The target is a bacterial protein of the SMI1/KNR4 family. Its site is mostly helical, with nearby loops completing a surface of mixed hydrophobic and charged side chains.

Target sequence: MDFETFRKAIKKEKTEKPILFELEHDDIPTMKDVIAFHKQYQILLPEKYIQVLLNFGGGYFGYANIYSIDKDSYFFIFNHNPVKVENLLFIADNGCGDYYALRVDNNKCSDKIVFYEHESNTVQDTDFSDILEYLVKVGLHQQ

Starting nanobody sequence: EVQLVESGGGLVQAGGSLRLSCVASGISLSEYDVAWYRQPPGNERDWVATILGDLEFYADSVKGRFTVSRDNAKNTLYLQMNSLEPEDTATYYCWDYENDIWGQGTLVTVSS

Co-folded model of the target and the binder:
């Protein structure tokens, strides 16, 4: 999904269901904050993930969430690591102990979303090719 | 000693183009994140464009018109500015996050 299509989906949903955008989320980070995060944690988030943070912040997004780069936030991405799984970065959860994640290779995250199921300790592919698809389909309940 | 020197500013008509250069010394741009900022007259410095790893990021106001690039052999960061508008009038700076160092700036004036 491109970011312009994503922005249109949000504008439509804000008109129809404004309450979905009034849930708890972080303040919008600056590009200085993004640079600082990259230098401190040596991990490069996907461009679309960074664009979501720069436009909406981390936290709740409709019926979904997305972790943030704000180290002082409840939603800080490295505060949500109850299970260590090599080469995965947990970026969201379903509130039931399962996680949405990105595969990490040489400190670079892939765009495709995978699902970690806690009961089986398995990683499953999803139909979400990027974070924008996850947020629209899970967060906004759109197709 | 870390130094950043901007150049390429000047007076240009709306719709015109300029290319800015930021020459670094004392650091290698292959290892350091350096960003473009601008300060419009009477305003605060605003972020313009950054290269982070191999990804390029742009402020919404310049996306599609400006292109940031890096030449590691010349230790130089570039900003190609196309379709310039009067609102692009500012002093343009490069900034080194690691050392918190700013260049002296280069003035861009876009006339209508």

Numbering runs sequentially along each chain rather than by an antibody scheme. All structures and binding outcomes here come from computation, not experiment.

The starting binder covers target M31, K32, I35, A36, H38 and K39 with its CDRs and framework, while CDR2 also reaches L44, E47, I50 and K108. Each round is compared with the reference, the best design so far.

## Round 1

D33->Y in CDR1 and L52->F in CDR2 together make predicted binding weaker. Binder D33 had a salt bridge to target K39 and a hydrogen bond to H38, while L52 lay against target M31, I35 and H38. Two aromatic rings may crowd this patch, but the variant has no reliable pose to confirm it.

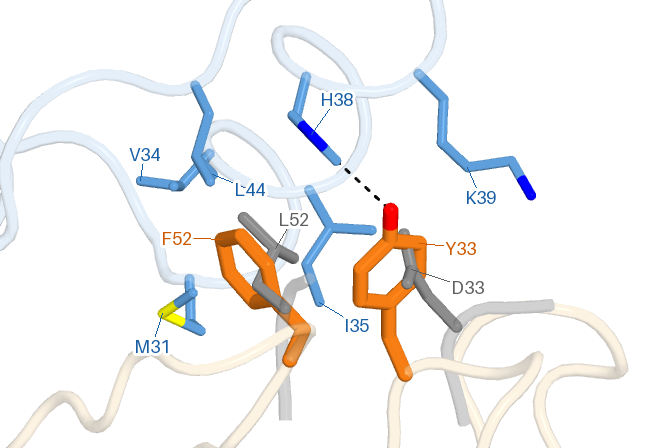
D33->Y and L52->F near target M31, I35, H38 and K39, with old side chains gray, new ones orange and target residues blue. In every panel, a dashed line is a polar contact in that particular model; some don't hold up in repeat predictions, and the text doesn't count them.

## Round 2

E98->Y in CDR3 scores far above the reference and is carried forward. The glutamate only grazed target K39, whereas tyrosine rests against it, plausibly along the lysine's hydrocarbon stem. Binder L52 also gains target L44, although binder E31 loses its backbone hydrogen bond to K39.

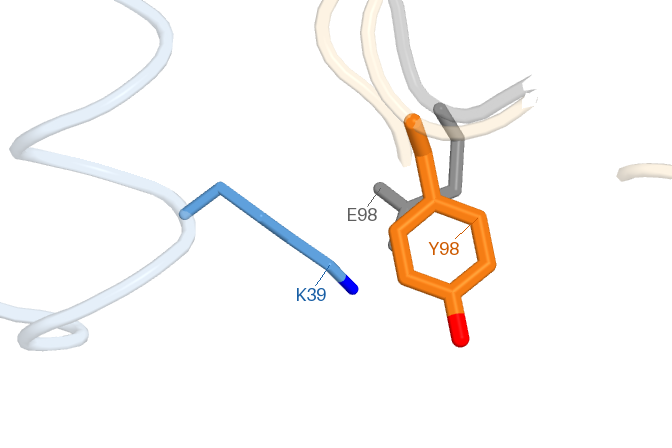
E98->Y beside target K39.

## Round 3

With D54->Y and L55->K in CDR2, predicted binding is much weaker. Binder D54 paired with target K108, and L55 leaned on target L44 and E47. No dependable pose emerges, so the cost of losing the acid cannot be separated from that of charging a hydrophobic position.

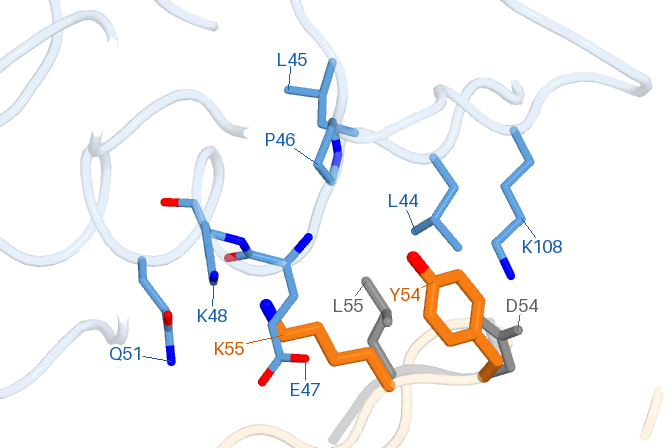
D54->Y and L55->K laid onto the earlier design's pose, near target L44, E47 and K108.

## Round 4

Y32->D in CDR1 with Y98->D is computed to be favorable, and this becomes the reference. Binder D98 keeps the packing on target K39 and adds a salt bridge. Position 32, previously without a steady contact, now brushes K39, and binder E31 regains its backbone bond. Extra negative charge around the lysine probably helps, though neither mutation is isolated.

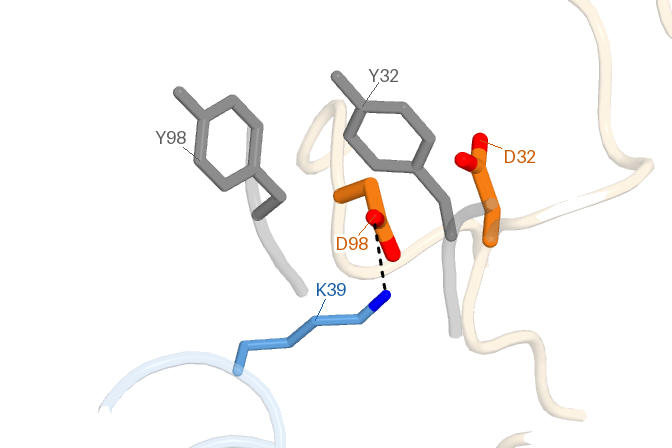
Y32->D and Y98->D around target K39.

## Round 5

D33->P leaves predicted binding essentially unchanged and is not adopted. Proline still sits against target I35 and K39, but gives up the salt bridge to K39 and the hydrogen bond to H38. Those polar contacts seem dispensable when a compact ring takes their place.

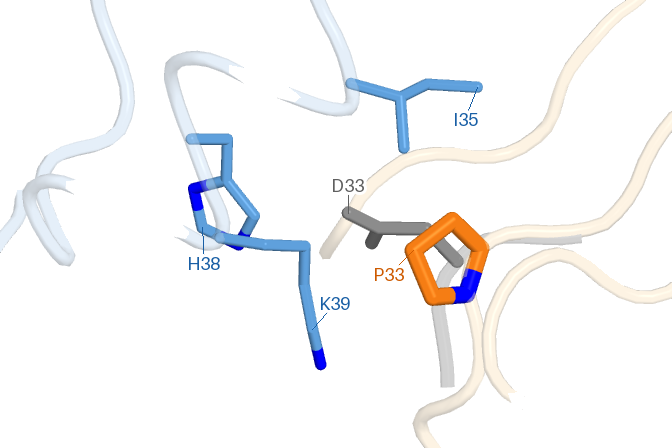
D33->P with target I35, H38 and K39.

## Round 6

Y97->M in CDR3 scores below the reference. Methionine keeps the tyrosine's contacts with target I35 and A36 but misses K39, and binder E31 loses its backbone bond to that lysine. The broad ring appears better at spanning this stretch of helix.

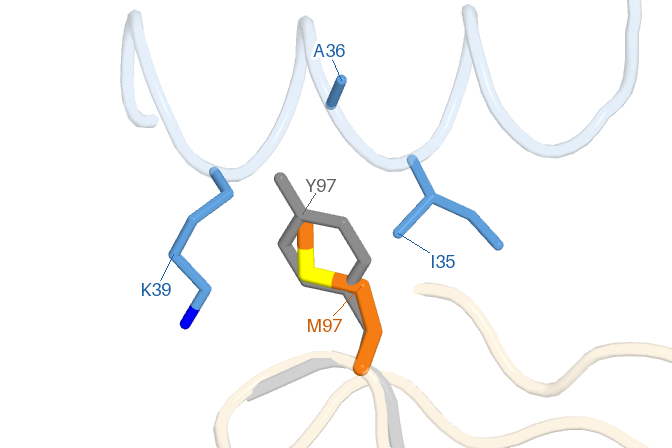
Y97->M with target I35, A36 and K39.

## Round 7

D32->N is computed to be strongly unfavorable. Either side chain makes only glancing contact with target K39, so direct contact explains little. Binder D33 loses its hydrogen bond to target H38, and D98 its packing on K39. Since the size hardly changes, the negative charge may be what matters.

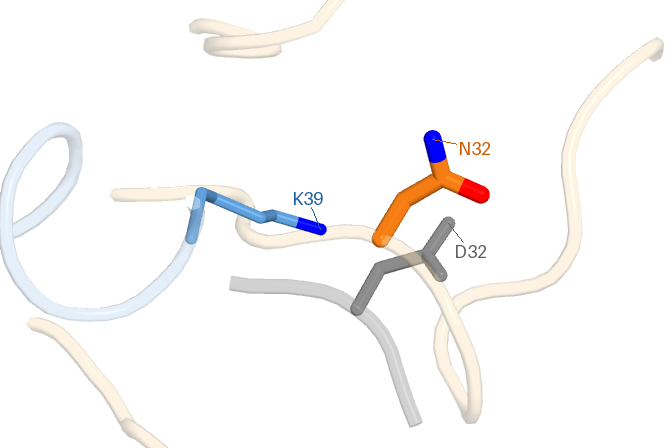
D32->N near target K39.

## Round 8

Predicted binding falls sharply with L52->P and L55->R. The two leucines had covered target M31, I35, H38, L44 and E47, and the variant cannot be placed with confidence. Proline could distort CDR2, and arginine could suit the surface around L44 poorly.

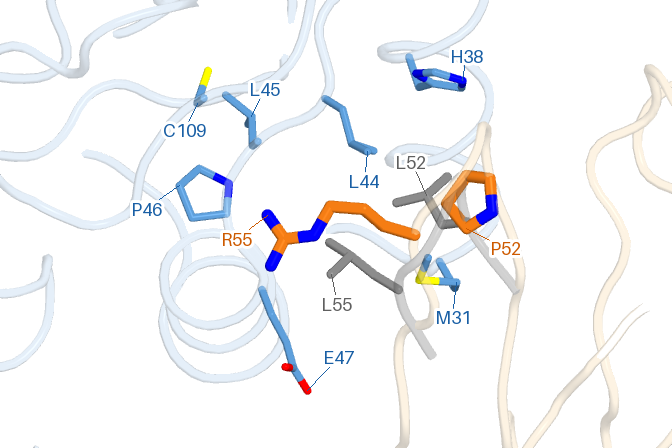
L52->P and L55->R near target M31, H38, L44 and E47.

## Round 9

D54->Y alone scores about level with the reference, which stays. The salt bridge to target K108 gives way to packing on K108 and L44, apparently an even trade. This points toward L55->K, or the combination, as the problem in round 3, although the reference has since changed.

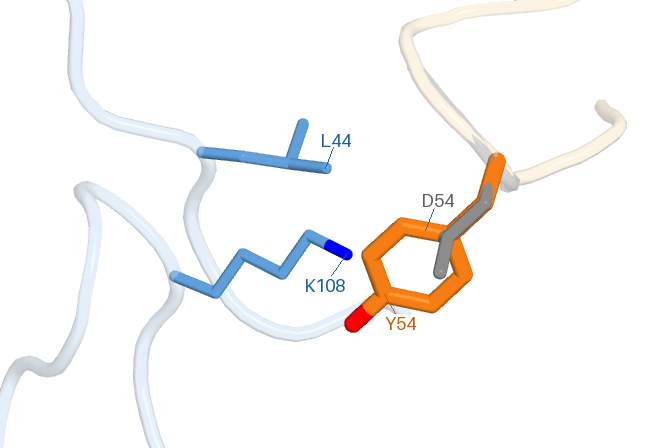
D54->Y with target L44 and K108.

## Round 10

Combining D33->V with F57->W in CDR2 gives much weaker predicted binding. Binder D33 had engaged target I35, H38 and K39, and F57 lay on target M31, E47 and I50. Tryptophan may be too large there, but with no trustworthy pose, neither mutation can be singled out.

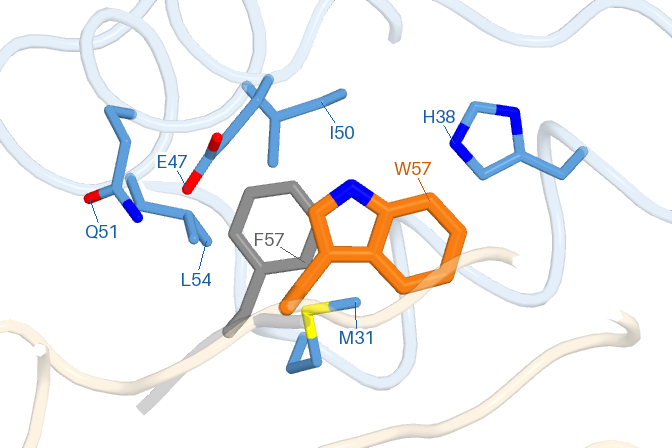
F57->W near target M31, E47 and I50.

## Round 11

D33->H scores far below the reference. Histidine touches target I35, H38 and K39 but keeps neither the hydrogen bond nor the salt bridge, and binder E31 loses its backbone bond. Proline shed the same bonds harmlessly, so histidine's greater bulk or its fit between H38 and K39 is a likelier cause.

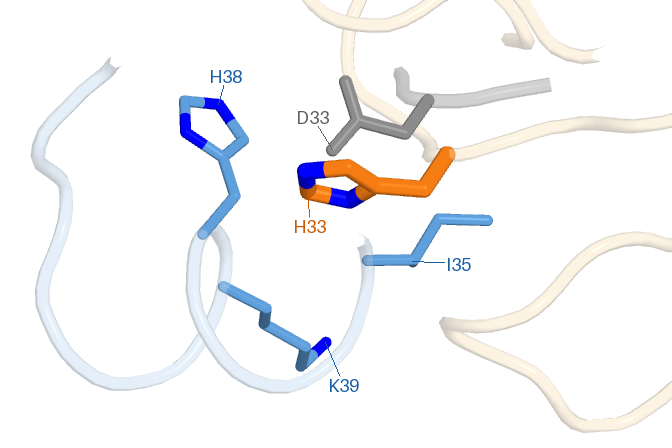
D33->H with target I35, H38 and K39.

## Round 12

Predicted binding is stronger with D33->P and F57->I, and both are carried forward. Proline again rests on target I35 and K39. Isoleucine keeps target M31 and I50 while releasing E47. Binder W47 gains target L54 and W95 gains I35, though L52 leaves M31. Since proline alone was neutral, the smaller residue at 57 probably lets the surfaces settle together, perhaps with proline's help.

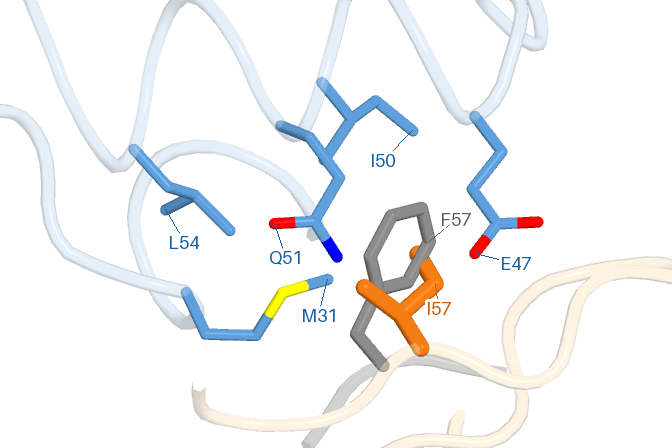
F57->I near target M31, E47, I50 and L54.

## Round 13

P33->A with L55->Q is computed to be unfavorable. Alanine keeps target I35 but loses K39. Glutamine retains the leucine's contacts and adds hydrogen bonds to the backbone of target L45 and E47, while binder D32 gains a salt bridge to K39. These polar gains may not repay the loss of hydrophobic surface.

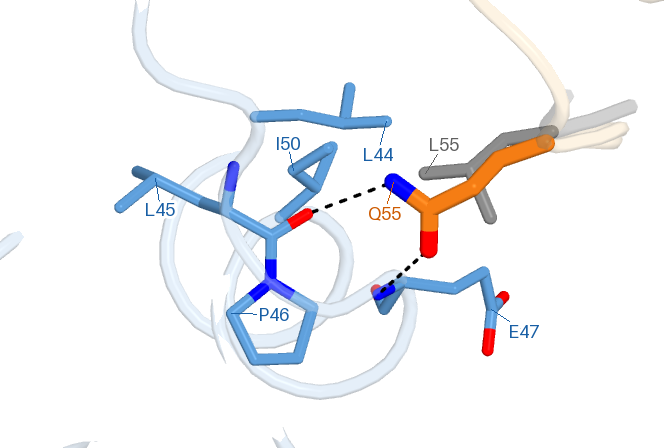
L55->Q with target L44, L45 and E47.

## Round 14

T50->V and L52->E, both in CDR2, score below the reference. Valine keeps target M31 but loses I35. Glutamate holds the leucine's contacts and hydrogen bonds to target H38, while binder L55 loses E47 and I57 loses M31. Burying charge beside I35 and L44 may be costly, though either mutation could be responsible.

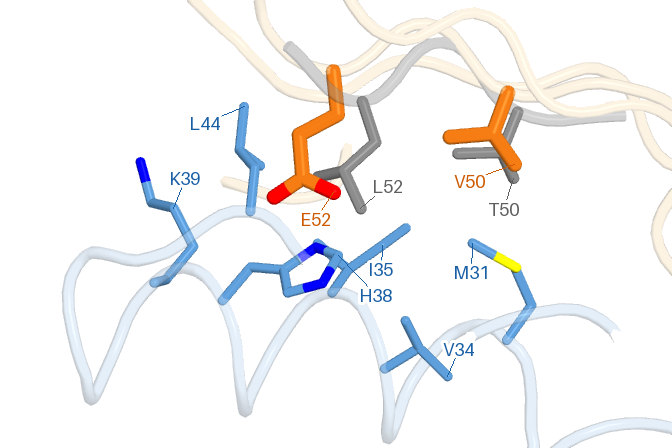
T50->V and L52->E with target M31, I35, H38 and L44.

## Round 15

L52->R makes predicted binding far weaker. Leucine fitted among target I35, H38 and L44, whereas the arginine variant yields no credible pose. A long cation is probably a poor match for this largely hydrophobic spot near K39.

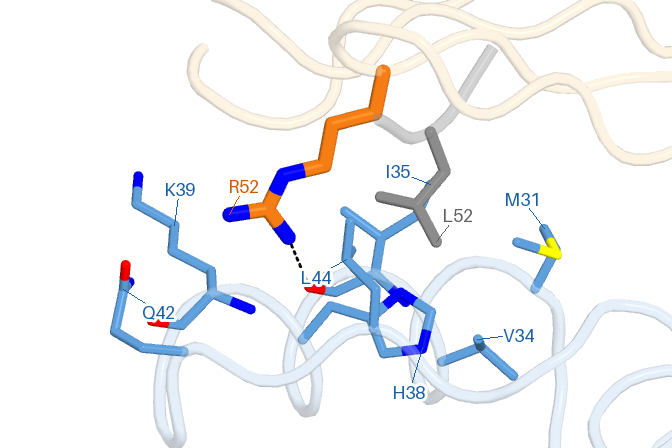
L52->R near target I35, H38, K39 and L44.

## Round 16

L52->N is computed to be unfavorable. Asparagine hydrogen bonds to target H38 but loses the leucine's packing on I35, H38 and L44. Binder L55 also shifts from target L44 to I50. The polar bond apparently cannot replace the hydrophobic cover.

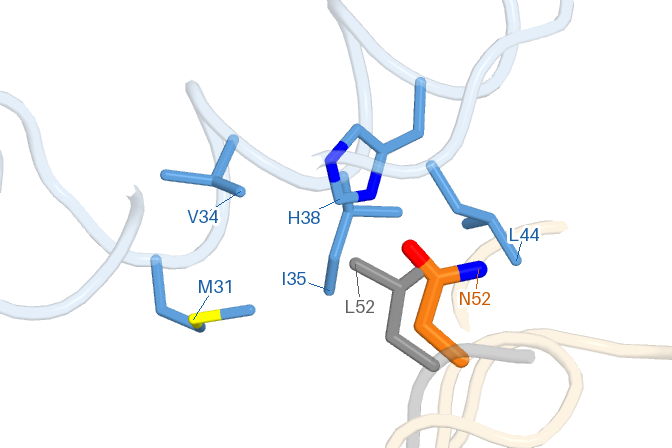
L52->N with target I35, H38 and L44.

## The resulting design

The best design comes from round 12 and differs from the start by Y32->D, D33->P, F57->I and E98->D. Its modelled interface is confident, and its predicted binding is much stronger than the start's.

Final sequence: EVQLVESGGGLVQAGGSLRLSCVASGISLSEDPVAWYRQPPGNERDWVATILGDLEIYADSVKGRFTVSRDNAKNTLYLQMNSLEPEDTATYYCWDYDNDIWGQGTLVTVSS

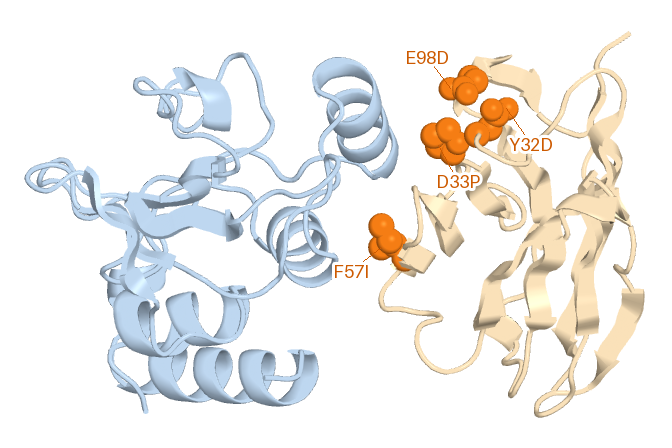
The final complex, with the target pale blue, the binder pale orange and side chains that differ from the start as orange spheres.

## What this target wants

The predictions favor hydrophobic cover over target M31, I35, L44, I50 and L54, supplied by binder W47, T50, L52, L55, I57 and W95. Leucine is preferred at 52 and, on evidence from paired mutations only, at 55. Isoleucine suits 57 alongside P33.

Around target K39, they favor acids at binder 32 and 98, tyrosine at 97, and proline or aspartate at 33. Position 54 accepts aspartate or tyrosine against target K108. Binder D60 pairs with target R7 and Y58 makes a backbone hydrogen bond to Q51, but neither was varied.

The predictions argue against neutralizing D32, placing large rings at 33, or putting polar or charged side chains at 52 and probably 55. Extra hydrogen bonds at those two positions bring no computed gain in the variants tried.